Substitutions in a minibinder against YbeY

The surface this binder covers on endoribonuclease YbeY, from Acidithiobacillaceae, has three main parts: one face of a helix, the strands beside it, and a loop rich in proline and hydrophobic residues. The binder is a 67-residue protein whose three helices lie across them.

Target sequence: MQLSPELRAAERAGIPSRRLLRAALALALTDSDADGQRLEVSLQFLSSAEIAALNEQFRQRPQPTNCLSFPAPTQIWPGRSRPLGDILLCPAVISREAEEQGKPLRDHYRHLLIHSALHLLGYDHQEEQEASRMEALETRLLAQLGVADPYRMQANE

Starting binder sequence: SKSMFQELAENGGISEKMLRIMLFSLVNHYRKSSRTMTEEDKQEFFDRLRKELPPEIYERFMRYLSQ

All structures and binding changes here come from a model's predictions, and none has been measured. Each mutant is made from the best design so far, called the parent, and compared with it. Substitutions are always in the binder.

1. Binder Met22 rests against Phe58 on the target's helix, while binder Phe45 lies on Ile76, Trp77 and Pro78 in the target's loop. How does M22W with F45I rate as a change to binding? Result: most likely harmful, with a large predicted loss. The binder shifts, Trp22 meets target Leu54, Phe70 and Leu88, and Ile45 no longer reaches target Ile76. Extra bulk at one site or a weaker hold at the other could be responsible. The starting design remains the parent.

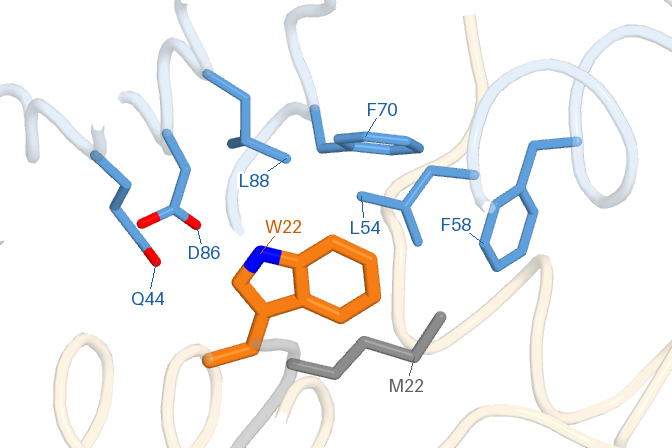
M22W near target Leu54, Phe58, Phe70 and Leu88, with the old side chain in gray, the new one in orange and target residues in blue. The close-ups each come from a single predicted structure, whose polar contacts are dashed; some don't hold up in repeat predictions, and the text doesn't count them.

2. On the binder's third helix, Leu49 only grazes target Ile76, and Glu52 only grazes target Gln75 and Ile76. Is L49V with E52Q an upgrade or a downgrade? Result: a predicted upgrade. Val49 settles against Ile76, while Gln52 stays at the fringe. Some packing elsewhere fades, including that of binder Tyr30 on target Trp77. The shorter valine may fit the loop more snugly, though removing the glutamate's charge could also help. Both substitutions are carried forward.

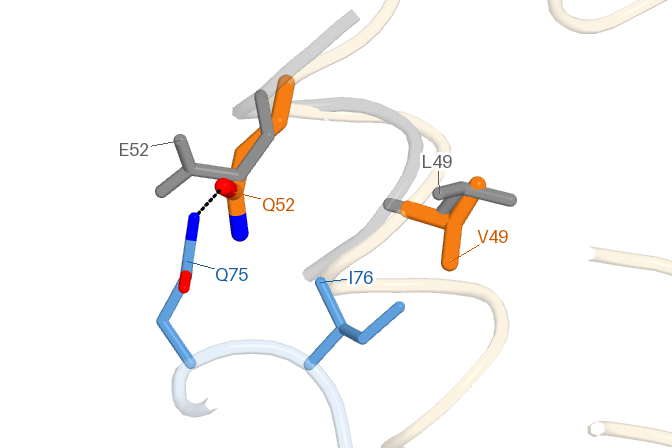
L49V and E52Q beside target Gln75 and Ile76.

3. Binder Ser1 brushes target Pro71. His29, on the binder's second helix, nestles among target Trp77, Pro83, Gly85 and Asp86 and hydrogen-bonds to that aspartate. Is S1L with H29R an improvement or a regression? Result: a large predicted regression. Leu1 hardly engages the target. Arg29 forms a salt bridge with Asp86 and a hydrogen bond to the backbone of target Phe70. These attractive-looking contacts do not explain the loss, and this pair alone cannot show which substitution causes it.

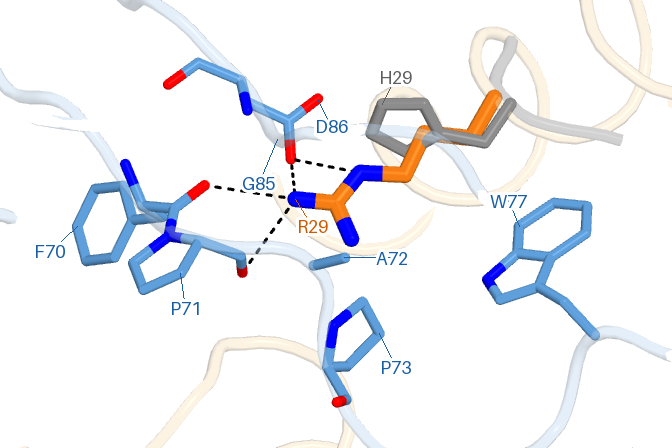
H29R among target Phe70, Ala72, Trp77, Gly85 and Asp86.

4. Glu7, on the binder's first helix, hydrogen-bonds to target Gln57 and leans on both Gln57 and Phe58. Does E7A improve recognition of the target? Result: no, predicted recognition is about the same. Ala7 keeps the Phe58 contact and gives up Gln57. The hydrogen bond is probably worth little, as is common where water can replace a partner. The parent keeps Glu7.

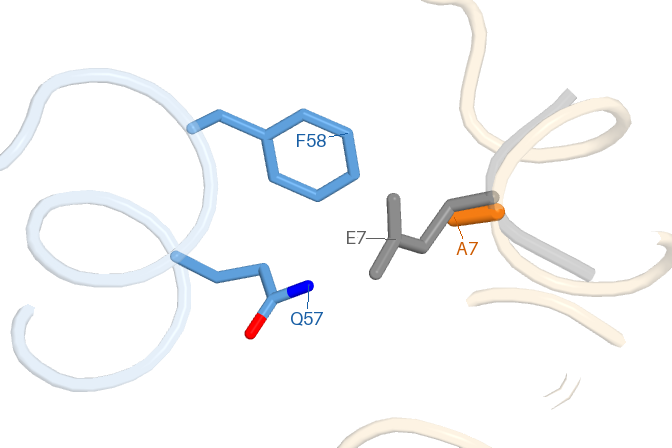
E7A next to target Gln57 and Phe58.

5. Binder Lys17 makes a salt bridge with target Glu6 and touches target Glu50, while binder Phe45 spans target Ile76, Trp77 and Pro78. How should K17N with F45V be rated? Result: most likely harmful, according to the prediction. Asn17 holds Glu6 through a hydrogen bond, and Val45 keeps Trp77 and Pro78 but misses Ile76. Binder Phe5 loses Ile76 too. Thinner packing on the loop is a plausible cause, although the lost salt bridge is not tested separately here.

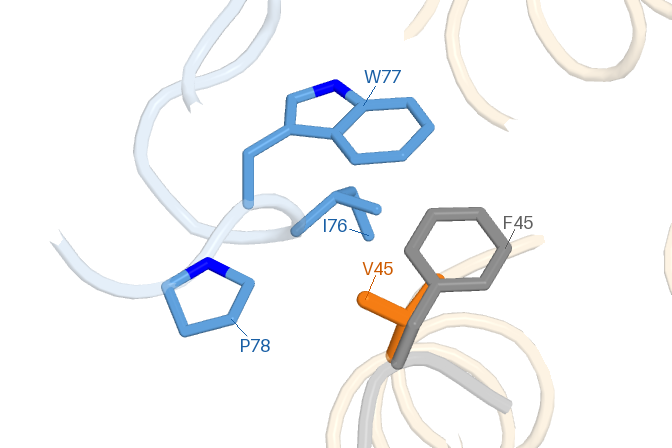
F45V against target Ile76, Trp77 and Pro78.

6. Phe24, on the binder's second helix, lies against Gln2 near the start of the target chain. Is F24R an upgrade or a downgrade for binding? Result: neither; the prediction is a sideways move. Arg24 still rests on Gln2, while binder Arg20 loses its contact with target Pro5 and its salt bridge with target Glu50. This polar neighbor seems to accept a long charged side chain as readily as a ring. Phe24 stays.

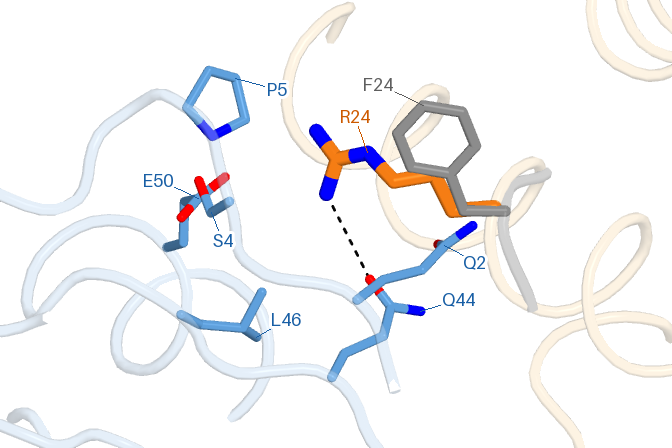
F24R with target Gln2, Pro5, Gln44 and Glu50.

7. In the current parent, binder Tyr30 makes only glancing contact with target Trp77. Is Y30V an improvement or a regression? Result: neither; it is predicted to perform on par. Val30 is just as marginal, which suggests that the tyrosine ring adds little to the interface. The parent is unchanged.

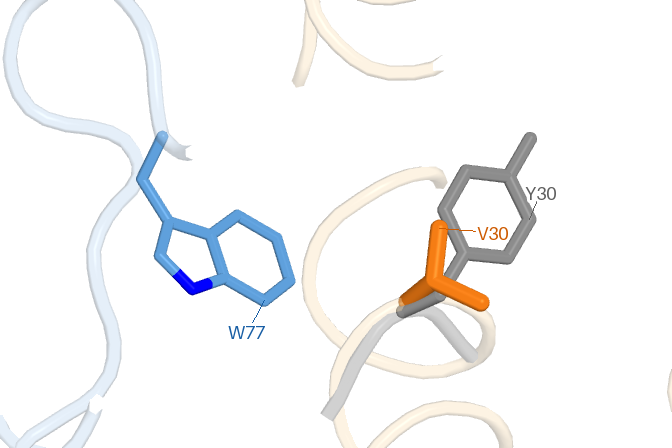
Y30V beside target Trp77.

8. Binder Arg20 touches target Pro5 and pairs with target Glu50, and binder Phe45 covers the target's loop from Ile76 to Pro78. Does R20F with F45I improve recognition? Result: no, predicted recognition worsens sharply. The binder shifts, Phe20 lands on target Phe58, and Ile45 lacks the Ile76 contact. Each mutant so far with a smaller residue at position 45 loses that contact and fares worse. This points toward a role for the ring, but each also carries another substitution.

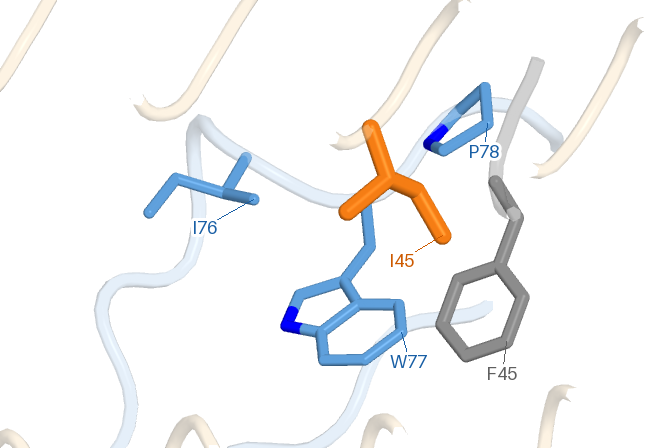
F45I against target Ile76, Trp77 and Pro78.

9. F45W on its own enlarges the binder ring that sits on target Ile76, Trp77 and Pro78. How does it rate as a change to binding? Result: most likely harmful, as modelled. Trp45 reaches the same loop residues, but binder Glu7 lets go of target Gln57, and binder Lys2 of target Phe58. The bigger ring may fit the loop only at the expense of contacts with the target's helix. Phe45 is retained.

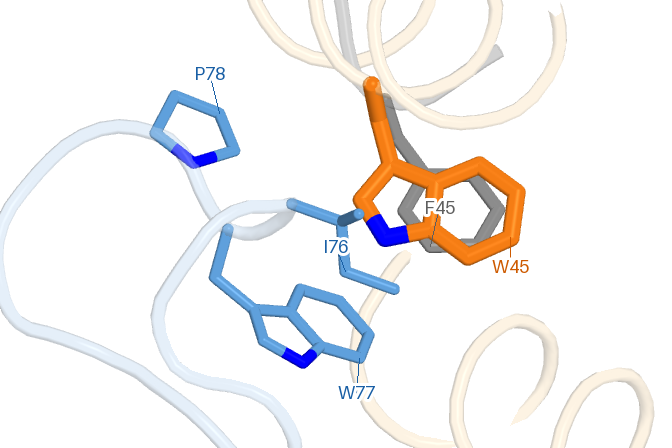
F45W against target Ile76, Trp77 and Pro78.

10. H29R now comes alone, replacing the binder histidine that hydrogen-bonds to target Asp86 amid target Trp77, Pro83 and Gly85. Is it an upgrade or a downgrade? Result: a large predicted downgrade. Arg29 again pairs with Asp86, bonds to the backbone of target Phe70 and touches target Ala72, so H29R is enough to cause a loss without S1L. The contacts offer no clear reason. Perhaps this niche suits a compact ring better than a long, flexible side chain whose charge must shed water.

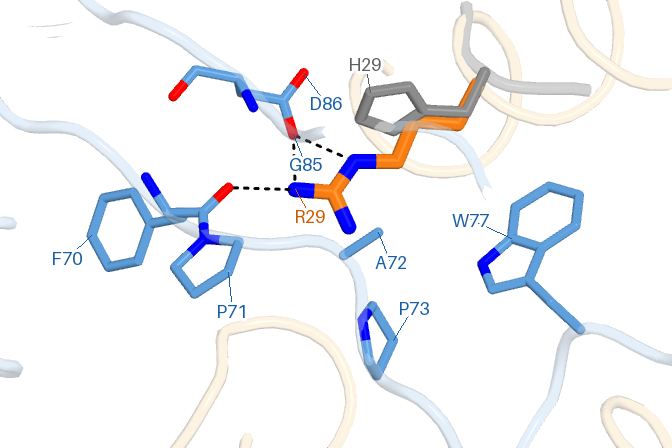
H29R with target Phe70, Ala72, Trp77, Gly85 and Asp86.

11. Midway along the binder's second helix, Ser25 hydrogen-bonds to target Asp86 and Leu26 lightly brushes target Ile76. Is S25N with L26W an improvement or a regression over the parent? Result: a large predicted regression. The binder docks in a different way, with Asn25 bonded to target Ser42 and Trp26 against target Pro73 and Trp77. Both side chains grow, so the original arrangement may lack room for one or both.

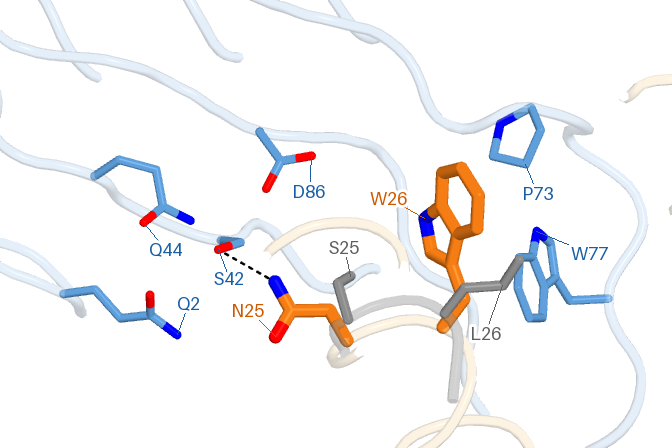
S25N and L26W, with the old binder laid onto the new pose, near target Ser42, Pro73, Trp77 and Asp86.

12. Binder Asn28 hydrogen-bonds to Ser42 on a target strand. Does N28D improve recognition of the target? Result: yes, predicted recognition improves. Asp28 keeps the bond, and binder Phe24 gains contact with target Gln44. Aspartate has nearly the shape of asparagine, and its charged carboxylate may accept a stronger hydrogen bond from the serine at the same reach. N28D joins the parent.

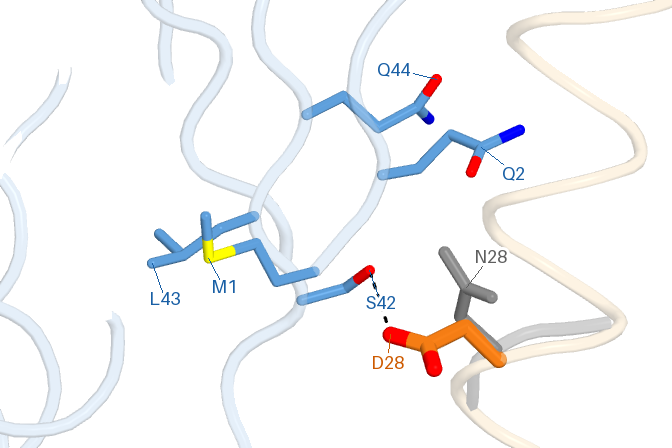
N28D beside target Gln2, Ser42 and Gln44.

13. Binder Ile21 fits against target Leu46, Glu50 and Leu54, where strand meets helix, and makes a backbone hydrogen bond with target Gln44. How should I21Y be rated? Result: most likely harmful, with a steep predicted drop. Tyr21 touches and hydrogen-bonds to Glu50 but loses the leucines and the Gln44 bond. The long, polar-tipped ring probably cannot settle into this hydrophobic patch, and its new bond appears to be poor compensation.

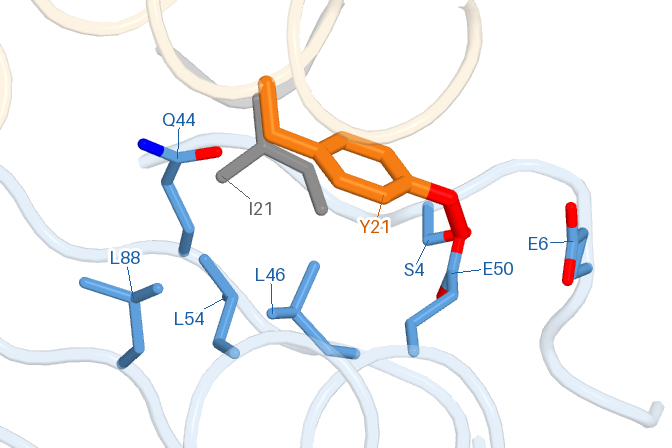
I21Y among target Gln44, Leu46, Glu50 and Leu54.

14. Binder Asp28 bonds to target Ser42, and binder Asp41, on the third helix, rests on target Pro78. Is D28Q with D41E an upgrade or a downgrade? Result: a predicted downgrade. Glu41 preserves the Pro78 contact, whereas Gln28 loses the hydrogen bond and only skims Ser42. Glutamine may be too long for a bond that asparagine and aspartate both make, though D41E could share the blame.

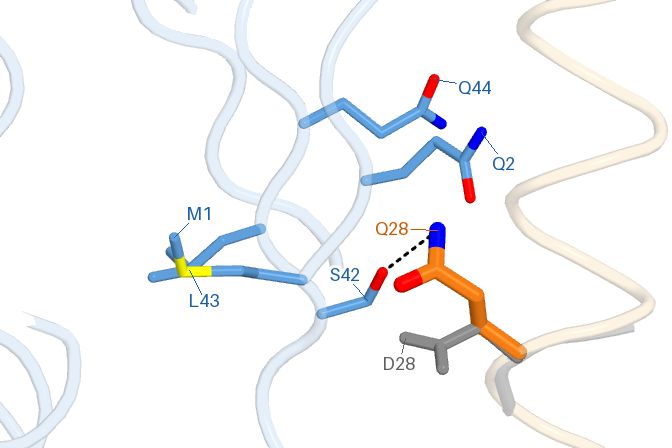
D28Q beside target Gln2, Ser42 and Gln44.

15. Binder Phe5 lies on Pro73 and Ile76 in the target's loop, and binder Ile21 on target Leu46, Glu50 and Leu54. Is F5M with I21H an improvement or a regression? Result: a large predicted regression. Met5 keeps the same partners. His21 hydrogen-bonds to target Gln44 and still touches Leu46, but loses Glu50 and Leu54. As with tyrosine, a polar ring seems a poor replacement for isoleucine, although a cost from F5M cannot be excluded.

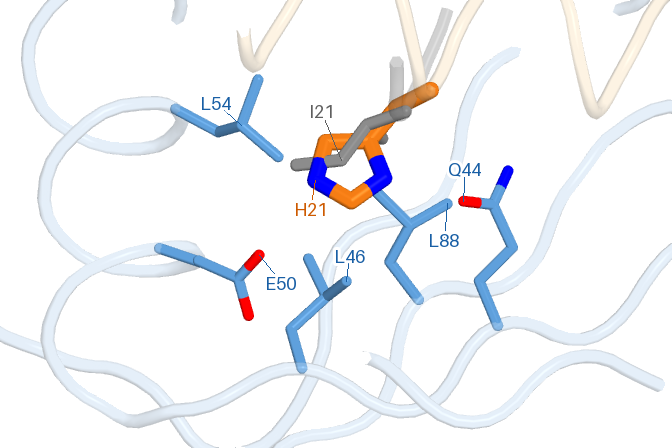
I21H among target Gln44, Leu46, Glu50 and Leu54.

16. Gly12 sits in a binder loop with no lasting target contact, while binder Lys17 pairs with target Glu6 and touches target Glu50. Does G12K with K17S improve recognition? Result: no, predicted recognition is essentially unaffected. Lys12 finds no steady partner, and Ser17 scarcely reaches either glutamate. The salt bridge may be dispensable, or the added lysine may offset the lost charge. Neither substitution is kept.

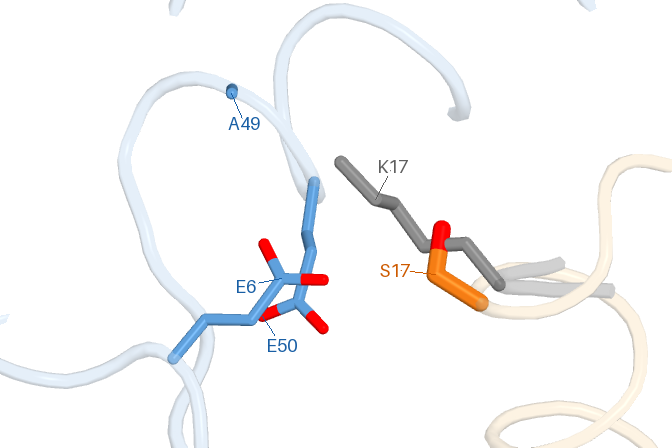
K17S near target Glu6, Ala49 and Glu50.

17. K17S alone removes the binder lysine that meets target Glu6 and Glu50, with no charge added elsewhere. How does it rate as a change to binding? Result: most likely neutral, according to the prediction. Ser17 again makes only faint contact, so there seems to be little for G12K to offset. The salt bridge probably gains about as much as its charges would from water. The parent keeps Lys17.

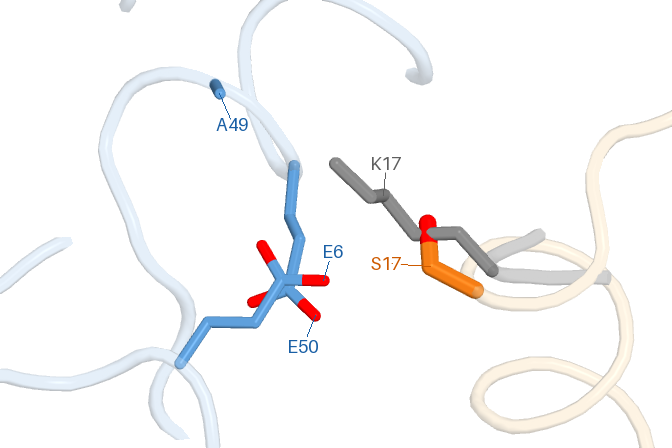
K17S with target Glu6, Ala49 and Glu50.

The best design overall is mutant 12, which carries N28D, L49V and E52Q. Its predicted binding is far better than that of the starting design, and its interface is modelled with confidence.

Final binder sequence: SKSMFQELAENGGISEKMLRIMLFSLVDHYRKSSRTMTEEDKQEFFDRVRKQLPPEIYERFMRYLSQ

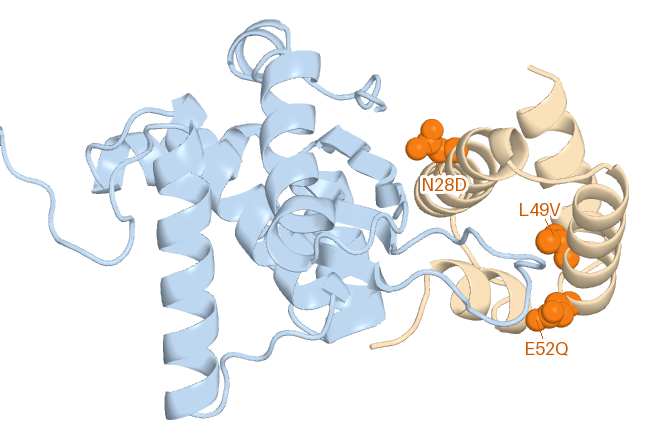
The whole final complex, with the target in pale blue, the binder in pale orange and the side chains that differ from the start as orange spheres.

What does this target want from a binder? The predictions favor a close fit along the binder's second helix. That means a branched hydrophobic Ile21 against target Leu46 and Leu54, a short hydrogen-bond acceptor in Asp28 facing target Ser42, and a compact His29 beside target Trp77 and Asp86. On the third helix they favor Phe45 across target Ile76, Trp77 and Pro78, along with Val49 on Ile76 and Gln52 nearby, a pair tested only together.

Binder positions 7, 17, 24 and 30 tolerate the substitutions tried singly, even when a hydrogen bond or salt bridge disappears. The predictions disfavor polar rings at 21, arginine at 29, tryptophan at 45 and enlarging 25 and 26 together. Paired substitutions also cast doubt on small branched residues at 45 and glutamine at 28. On this surface, they favor preserving the size and shape of well-fitted side chains over trading them for new polar contacts.